Client: I want to understand which surface of RuvC, the bacterial crossover junction endodeoxyribonuclease, this nanobody covers. These are the starting sequences, numbered sequentially along each chain rather than by an antibody scheme.
Target, RuvC: MKALGVDPGSVVTGYGVVEGAGQKLTHVTSGFLKVGNRPSFPERLGAIYQGLSKIIREYTPEVMAIESLFFSKNVKSAILLGHARGVAILAGVNAGLEVYEYSPLEIKQSVVGYGRADKGQVQEMIRILLSLRETPESNMADALAVAVCHLNTAGSIARIERKESGYRL
Starting nanobody: QVQLVETGGGLVQPGGSLRLSCTASGFTFSLYFMTWYRQAPGKQRELVAVIQTDPSVANYTDSVRGRFTISRDNTKNMVYLQMNSLKPEDTAVYYCNVWGSGSWGQGTQVTVSS

In silico complex, binder last:
């Protein structure tokens, strides 16, 4: 199964494609879409949509995994993130992908083994699991982490130890 | 039930070696990645090494690369950590874990002191 992970953002959107065969994980691609310097917010959203659509066409993932929204003290930032996230979901839906969401806690527990893992621990585990030469950039690491979380949750480990992780949208 | 039992810890001088073992039961061992973690007093649990279902595919954190070797025996449901050139900063409780699960063993204490 090939999973596209997305870390949506109105300035930088991270993406990562990971292939899982049983428990074997293979890095396919990762990167980010730098959209923050676009003249307008609608143009940033358009760039996210077009960029993700191109990645989906090129690498043909079967599912999209995306981090769920979490409560923020900054309402404006939450709204901007929601717009970017909605556009990312739309790119997946229009391409015929099933879309799954995961909380930050679920991602950390799946990737590192406990929910209080810090960002550096997640980045290091992603580097290790995918045999990357260097620790990936934060936005790429977060996108790869949600893809790995999905592949792990869809596997038999989730059925043994954890139930009801991840939600199909 | 997943059960994991770590053994092989102890007190060792700097530059010494230890071999940790983990006996696994209650699941189809050969289908899962196995990990070693460690936790020093007052610190968070940290990743040490991962071995995939293919025993030739192993990866390490930078702090242990070249000194530690993870291995597995799928016929005995065992995972191992060979620790060479031990340093005081390697002092911790070492845990094996089935990657992506919440299942942890009791751990085994490794103490490196001069």
């Amino acid at each position: 199964m090939k999973a596209l992970g997305v870390d949506p953002g109105s300035v930088v959107t991270g993406y990562g494609v990971v292939e899982g065969a049983g428990q074997k994980l293979t890095h396919v691609t990762s990167g980010f879409l730098k959209v923050g310097n676009r003249p307008s917010f609608p143009e940033r959203l358009g760039a996210i949509y077009q960029g993700l659509s191109k990645i989906i066409r090129e690498y043909t993932p079967e599912v999209m995994a995306i981090e769920s929204l979490f409560f923020s003290k900054n309402v404006k930032s939450a709204i901007l993130l929601g717009h970017a996230r909605g556009v990312a979901i739309l790119a997946g839906v229009n391409a015929g992908l099933e879309v799954y969401e995961y909380s930050p806690l679920e991602i950390k527990q799946s990737v590192v083994g406990y929910g209080r893992a810090d960002k550096g621990q997640v980045q290091e585990m992603i580097r290790i699991l995918l045999s990357l030469r260097e620790t990936p950039e934060s936005n790429m690491a977060d996108a790869l982490a949600v893809a790995v979380c999905h592949l792990n949750t869809a596997g038999s480990i989730a059925r043994i130890e954890r139930k009801e992780s991840g939600y199909r949208l | 039930q997943v059960q994991l039992v770590e053994t092989g810890g102890g007190l060792v001088q700097p530059g010494g070696s230890l071999r940790l073992s983990c006996t696994a039961s209650g699941f189809t061992f050969s289908l899962y990645f196995m990990t070693w973690y460690r936790q020093a007093p007052g610190k968070q649990r940290e990743l040490v090494a991962v071995i995939q279902t293919d025993p030739s595919v192993a990866n390490y954190t930078d702090s242990v690369r070249g000194r530690f070797t993870i291995s597995r025996d799928n016929t005995k449901n065992m995972v191992y950590l060979q620790m060479n050139s031990l340093k005081p900063e390697d002092t911790a409780v070492y845990y094996c874990n089935v990657w992506g699960s919440g299942s942890w063993g009791q751990g085994t204490q490794v103490t490196v002191s001069s």
What does the binder meet there?

Consultant: A greasy strip with polar edges. L25, M125, I128 and L129 of the target form much of the nonpolar part, with K24, R127, N152 and the loop around I157 to R162 nearby. The binder's F33, V50 and W99 sit against the strip, D62 forms a salt bridge with R127, and the side chain of Q52 hydrogen-bonds to the backbone of L129. Structures and binding effects alike are computed, plausible perhaps, but not measured.

Client: The first trial combines Y32D in CDR1 with G100D in CDR3. How does the pair do?

Consultant: It ranks far lower than the start, which stays the best design so far. Y32 rests against the target's S156, I157 and I160, while G100 uses its backbone to hydrogen-bond with R162. With both mutations the model finds no placement it trusts, so no new contacts can be read. One likely factor is the acidic charge D32 brings to a partly nonpolar patch, but the two changes aren't separated.

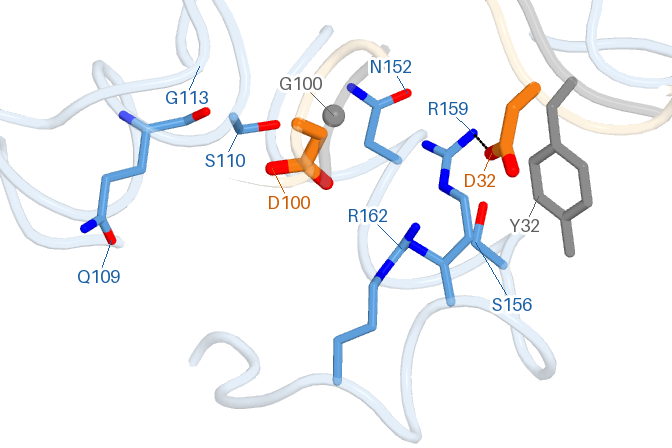
Y32D and G100D near target residues S156, R159 and R162, with the old side chain in gray, the new one in orange and the target's residues in blue. Each close-up shows one of several predicted models, with close polar atoms joined by dashes; only those that persist from model to model count as bonds in the text.

Client: Next, from the same start, come F33L in CDR1 and G100E in CDR3. F33 lies against K24, L25 and L129.

Consultant: The calculation strongly disfavors this pair, and the start remains the best design so far. Again the predicted pose is unreliable, so neither the F33 contacts nor the G100 backbone bond to R162 can be assumed to survive. Leucine is still greasy but lacks phenylalanine's flat ring, which may matter here; G100E changes at the same time, so the blame can't be assigned.

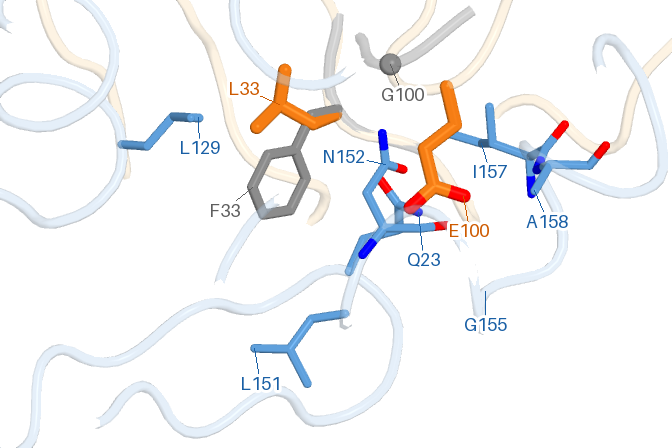
F33L and G100E laid onto the earlier design's pose, near target residues Q23, L129 and N152.

Client: What about Q52Y in CDR2 with W99N in CDR3?

Consultant: Far worse in rank, so the start is kept. Before the change, W99 fills space against L25, L129, V148 and N152, and its side chain hydrogen-bonds to the backbone of V111. Q52 holds the backbone of L129. Afterward the model can't place the binder with confidence. Asparagine is much smaller and more polar than tryptophan, which probably suits this greasy pocket poorly, though Q52Y may contribute too.

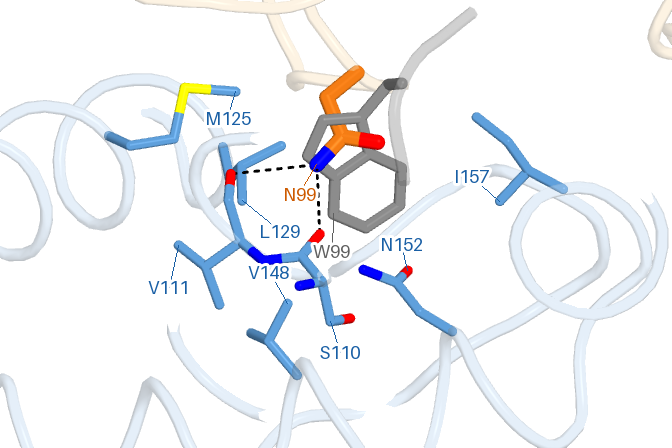
W99N near target residues V111, M125, L129 and N152.

Client: The fourth trial changes two neighbors in CDR3, S101T and G102R. S101 only grazes G113, E161 and R162, and G102 has no steady contact.

Consultant: This one ranks higher, and both mutations are carried forward. T101 now rests against I160 and E161. R102 reaches Q109 and E161, forming a salt bridge with E161 and a hydrogen bond to it through its own backbone. An arginine opposite an acidic residue is a natural match and may help explain the predicted gain, although S101T arrives with it.

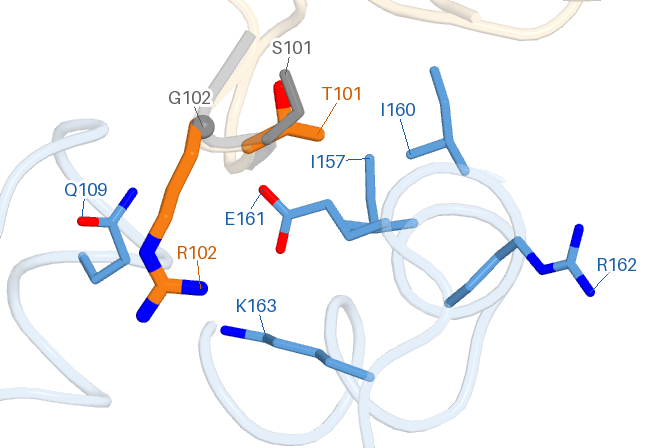
S101T and G102R near target residues Q109, I160 and E161.

Client: Working from that design, V50R in CDR2 is paired with G100V in CDR3. What happens?

Consultant: The pair ranks far lower, so the best design so far keeps V50 and G100. V50 sits against I128, and G100 lightly touches Q109, S110, N152 and E161. No dependable pose comes out for the variant. A long, charged arginine is likely a poor fit beside the nonpolar I128, but G100V could also be at fault.

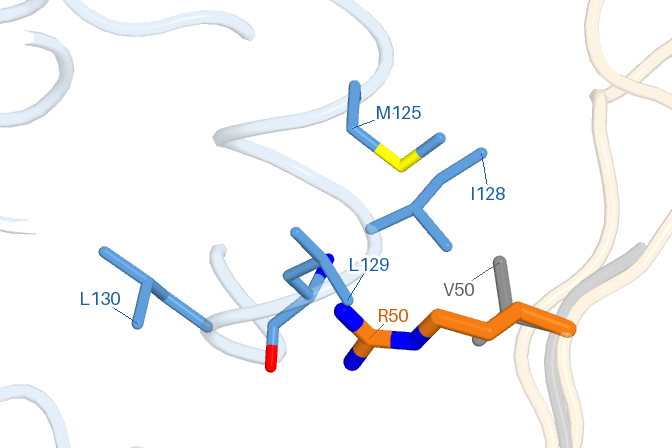
V50R laid onto the earlier design's pose, near target residues M125, I128 and L129.

Client: And a milder swap at the same position, V50T, together with G100L?

Consultant: Also disfavored by a wide margin; nothing is carried forward. The contacts at stake are the same, and the predicted pose is again untrustworthy. Threonine is close to valine in size but more polar, while leucine is far bulkier than glycine. Bulk at position 100 is a plausible problem, yet this trial can't isolate it.

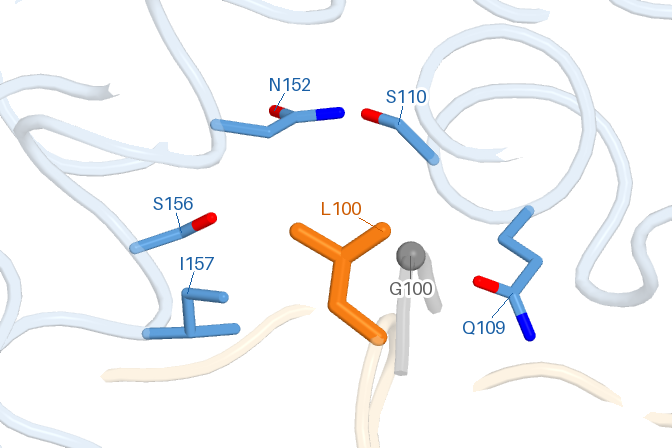
G100L near target residues Q109, S110 and N152.

Client: Now Y32N in CDR1 with T53S in CDR2. At this stage Y32 touches I160, and T53 makes no steady contact.

Consultant: The combination ranks better and becomes the best design so far, carrying N32 and S53. N32 merely brushes A158, R159 and I160. S53 lies against Q23 and pairs with it backbone to backbone, as does D54. Q52 also gains contact with K24 and a side-chain hydrogen bond to the backbone of L25. Some contacts with E161 are lost, from T101 and from the backbone of R102. The new bonds along Q23 and L25 may outweigh those losses, but the credit can't be split between the mutations.

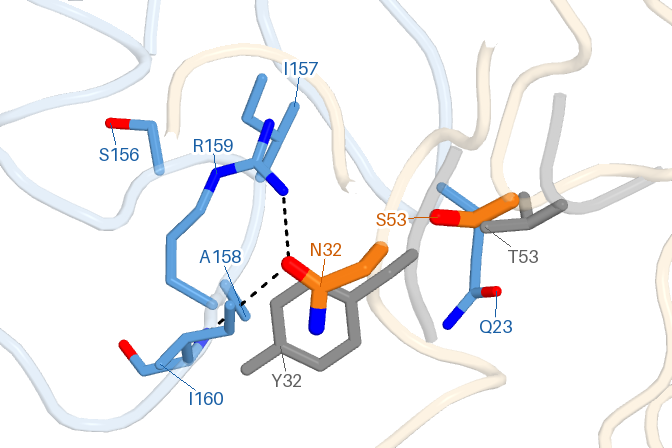
Y32N and T53S near target residues Q23, A158 and I160.

Client: From there, S53A in CDR2 is tried with T101V in CDR3. Does removing two hydroxyls matter?

Consultant: The pair ranks higher, so A53 and V101 move forward. A53 keeps both its contact and its backbone pairing with Q23, which fits, since that bond doesn't need the serine side chain. V101 leaves I160 and only grazes G113. R102 picks up Y114 but loses a hydrogen bond to Q109, and Y37 and R45 each lose one as well. These contacts don't explain the predicted improvement.

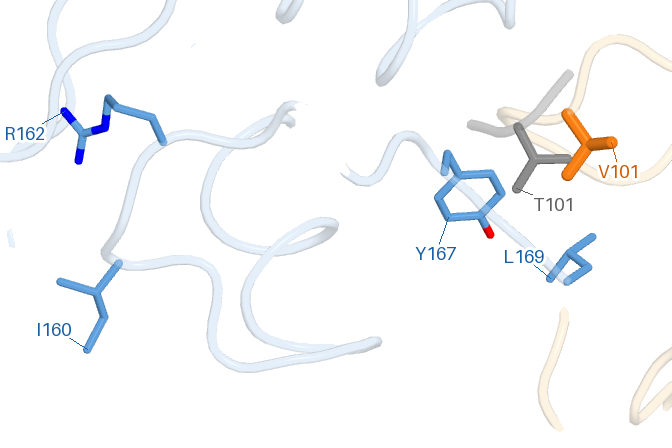
T101V near target residues I160, R162 and Y167.

Client: The next trial puts F33M in CDR1 and R102W in CDR3. F33 now spans Q23, K24, L25 and L129, and R102 sits against G113 and Y114.

Consultant: It ranks far worse, and the best design so far is unchanged. M33 keeps only L129. W102 does find new partners, including side-chain hydrogen bonding to the backbone of Q109 and S110, but the whole pose shifts, and Q52 loses K24 and its bond to L25. Losing the aromatic ring at 33 is a reasonable suspect, with R102W as a possible partner in the drop.

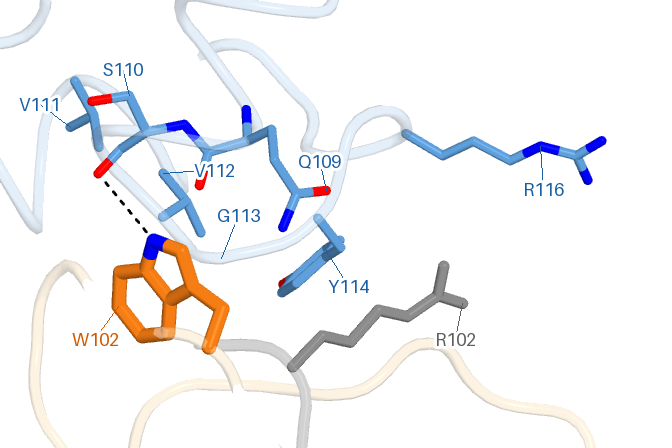
R102W near target residues Q109, S110, V112 and G113.

Client: How about F33G in CDR1 with Q52Y in CDR2?

Consultant: The calculation disfavors it heavily, so F33 and Q52 stay. Q52 touches K24 and uses its side chain to hydrogen-bond to the backbones of L25 and L129; F33 covers the neighboring greasy patch. The variant has no reliable pose. Glycine has no side chain to fill F33's place, a likely cost, while the effect of Q52Y remains tangled with it.

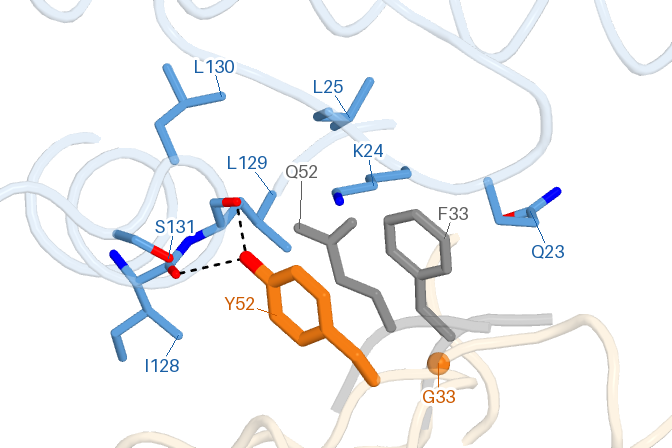
F33G and Q52Y near target residues K24, L25 and L129.

Client: G26R and S30D both lie in CDR1, where the original residues touch only L169 and Q23, and lightly. Is there room for change?

Consultant: Not in this pairing, which ranks far lower and isn't kept. Neither R26 nor D30 makes a steady contact with the target. Elsewhere V2 gains I160, while Q52 loses K24 and A53 loses its backbone pairing with Q23. Those losses point the same way as the ranking, but they don't account for so large a drop.

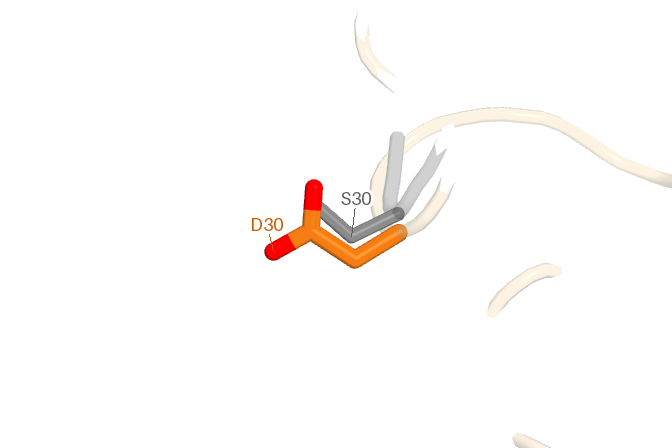
S30D, with no target residue close enough to be drawn.

Client: Then comes G100S with V101T, both in CDR3. The second returns position 101 to threonine.

Consultant: This pair ranks better, and S100 and T101 join the best design so far. G100 only skims Q109, S110 and G113; the side chain of S100 hydrogen-bonds to the backbone of S110 and also bonds with N152. T101 lightly touches G113 and I160. A small polar side chain among polar partners probably suits this spot, though V101T isn't tested apart from it.

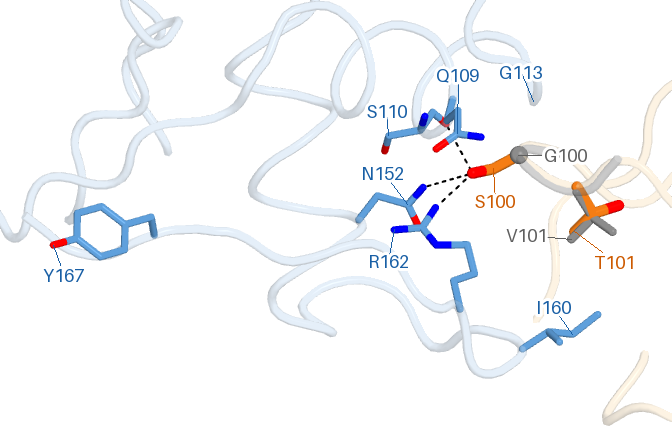
G100S and V101T near target residues S110, G113, N152 and I160.

Client: Next are F27E and F33L, both in CDR1. F27 rests on I160, and F33 now reaches I157 as well as Q23, K24, L25 and L129.

Consultant: The variant ranks far lower, leaving both phenylalanines in place. The model offers no pose to rely on, so the fate of these contacts is unknown. Glutamate swaps a greasy ring for a charge beside I160, a likely mismatch. F33L falls short again, but again with company.

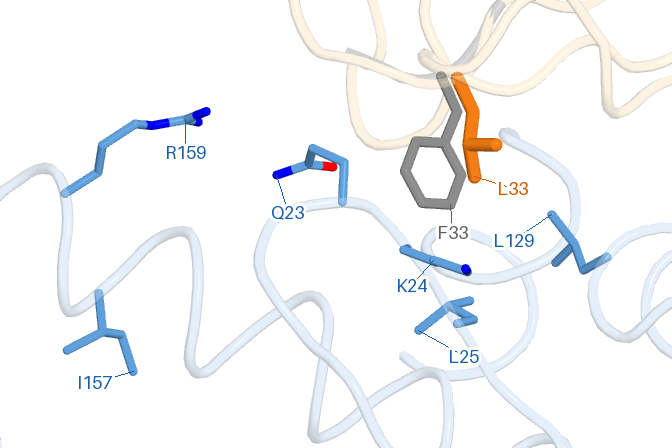
F33L near target residues K24, L25, L129 and I157.

Client: What if position 33 keeps a ring, as F33Y, while R102K keeps the charge in CDR3?

Consultant: Even so, it ranks far worse, and neither mutation is carried forward. Y33 gains side-chain hydrogen bonds to the backbones of S110 and V111 and to N152, but it gives up Q23, K24 and I157. K102 only grazes Q109, where R102 had G113 and Y114. The pose shifts, and W99 loses its bond to V111. Tyrosine's added hydroxyl may pull the ring toward polar partners, but the two changes can't be untangled.

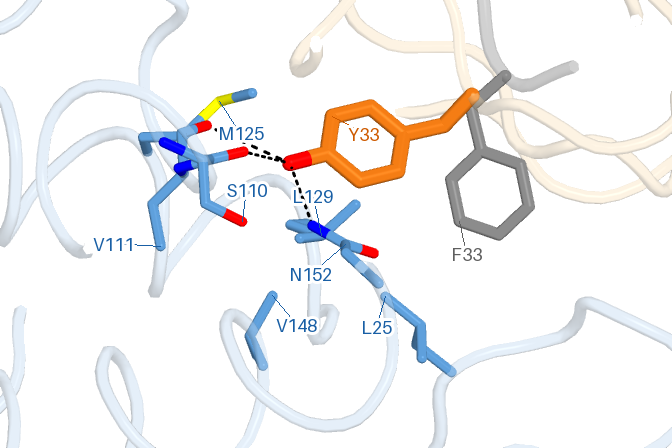
F33Y near target residues S110, V111, L129 and N152.

Client: F33Y returns, this time with D54P in CDR2. D54 touches Q23 and pairs with it through the backbone.

Consultant: The result is again far lower in rank, so F33 and D54 remain. No trustworthy pose emerges. Proline lacks the backbone N–H of other residues and is more rigid, so it may not suit a position that pairs through its backbone. F33Y could be contributing too.

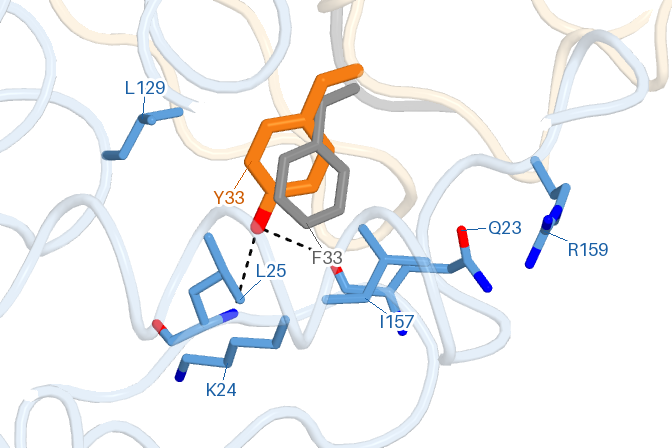
F33Y near target residues Q23, K24, L25 and I157.

Client: And L31F in CDR1 with W99Y in CDR3, which swaps one aromatic for another?

Consultant: It is strongly disfavored by the calculation, and the best design so far stands. F31 leaves A158 and just brushes Q23. Y99 still meets M125, L129 and N152, but loses V148, I157 and the side-chain hydrogen bond to the backbone of V111. F33 also loses Q23 and K24. Tyrosine's smaller ring system may fill the pocket less fully, with L31F as a second possible cause.

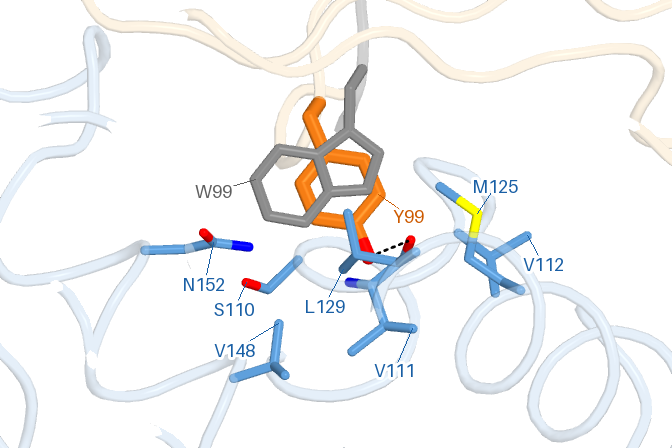
W99Y near target residues V111, M125, L129 and V148.

Client: Which design is the best overall, then?

Consultant: The one from the trial of G100S and V101T. Relative to the start it carries Y32N, T53A, G100S, S101T and G102R, and it ranks far higher, with a confident predicted interface.
Final nanobody: QVQLVETGGGLVQPGGSLRLSCTASGFTFSLNFMTWYRQAPGKQRELVAVIQADPSVANYTDSVRGRFTISRDNTKNMVYLQMNSLKPEDTAVYYCNVWSTRSWGQGTQVTVSS

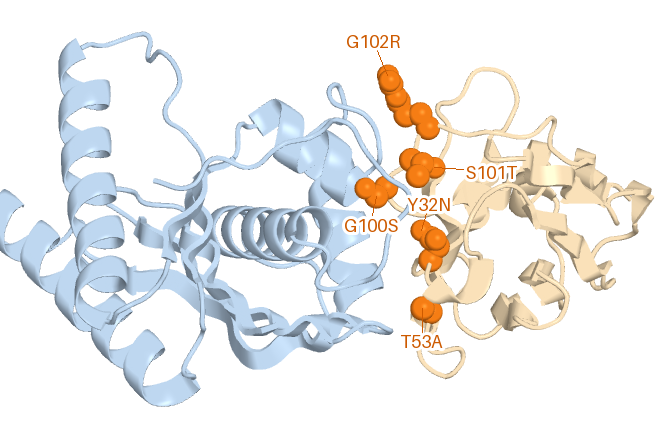
The whole final complex, with the target in pale blue, the binder in pale orange and the side chains that differ from the start as orange spheres.

Client: What does this target want from a binder?

Consultant: The predictions favor broad aromatic side chains over the greasy strip. F33 covers L25, L129 and I157, and every replacement tried there, L, M, G or Y, ranks far lower, though always beside another mutation. W99 fills the space by M125, L129 and V148; N and Y both fare badly, with the same caveat. V50 sits against I128, and neither R nor T is favored in its tested pair.

Around that core, the predictions favor well-placed polar groups. Q52 should keep its side-chain bonds to the backbones of L25 and L129, since Q52Y sits in two poorly ranked pairs. Positions 53 and 54 pair with Q23 through their backbones: S and A both appear in favored pairs at 53, while proline at 54 looks risky. D62 offers a negative charge to R127.

In CDR3, position 100 seems to want something small: serine is in a favored pair, while D, E, V and L all appear in disfavored ones. Position 101 accepts T or V. Arginine at 102 comes in with a gain, and neither W nor K replaces it successfully in the pairs tried. In CDR1, N32 is in a favored pair and D32 in a disfavored one, so acidic charge there is best avoided, as it is at F27 beside I160. Because every trial changes two residues, these remain leanings, not isolated effects.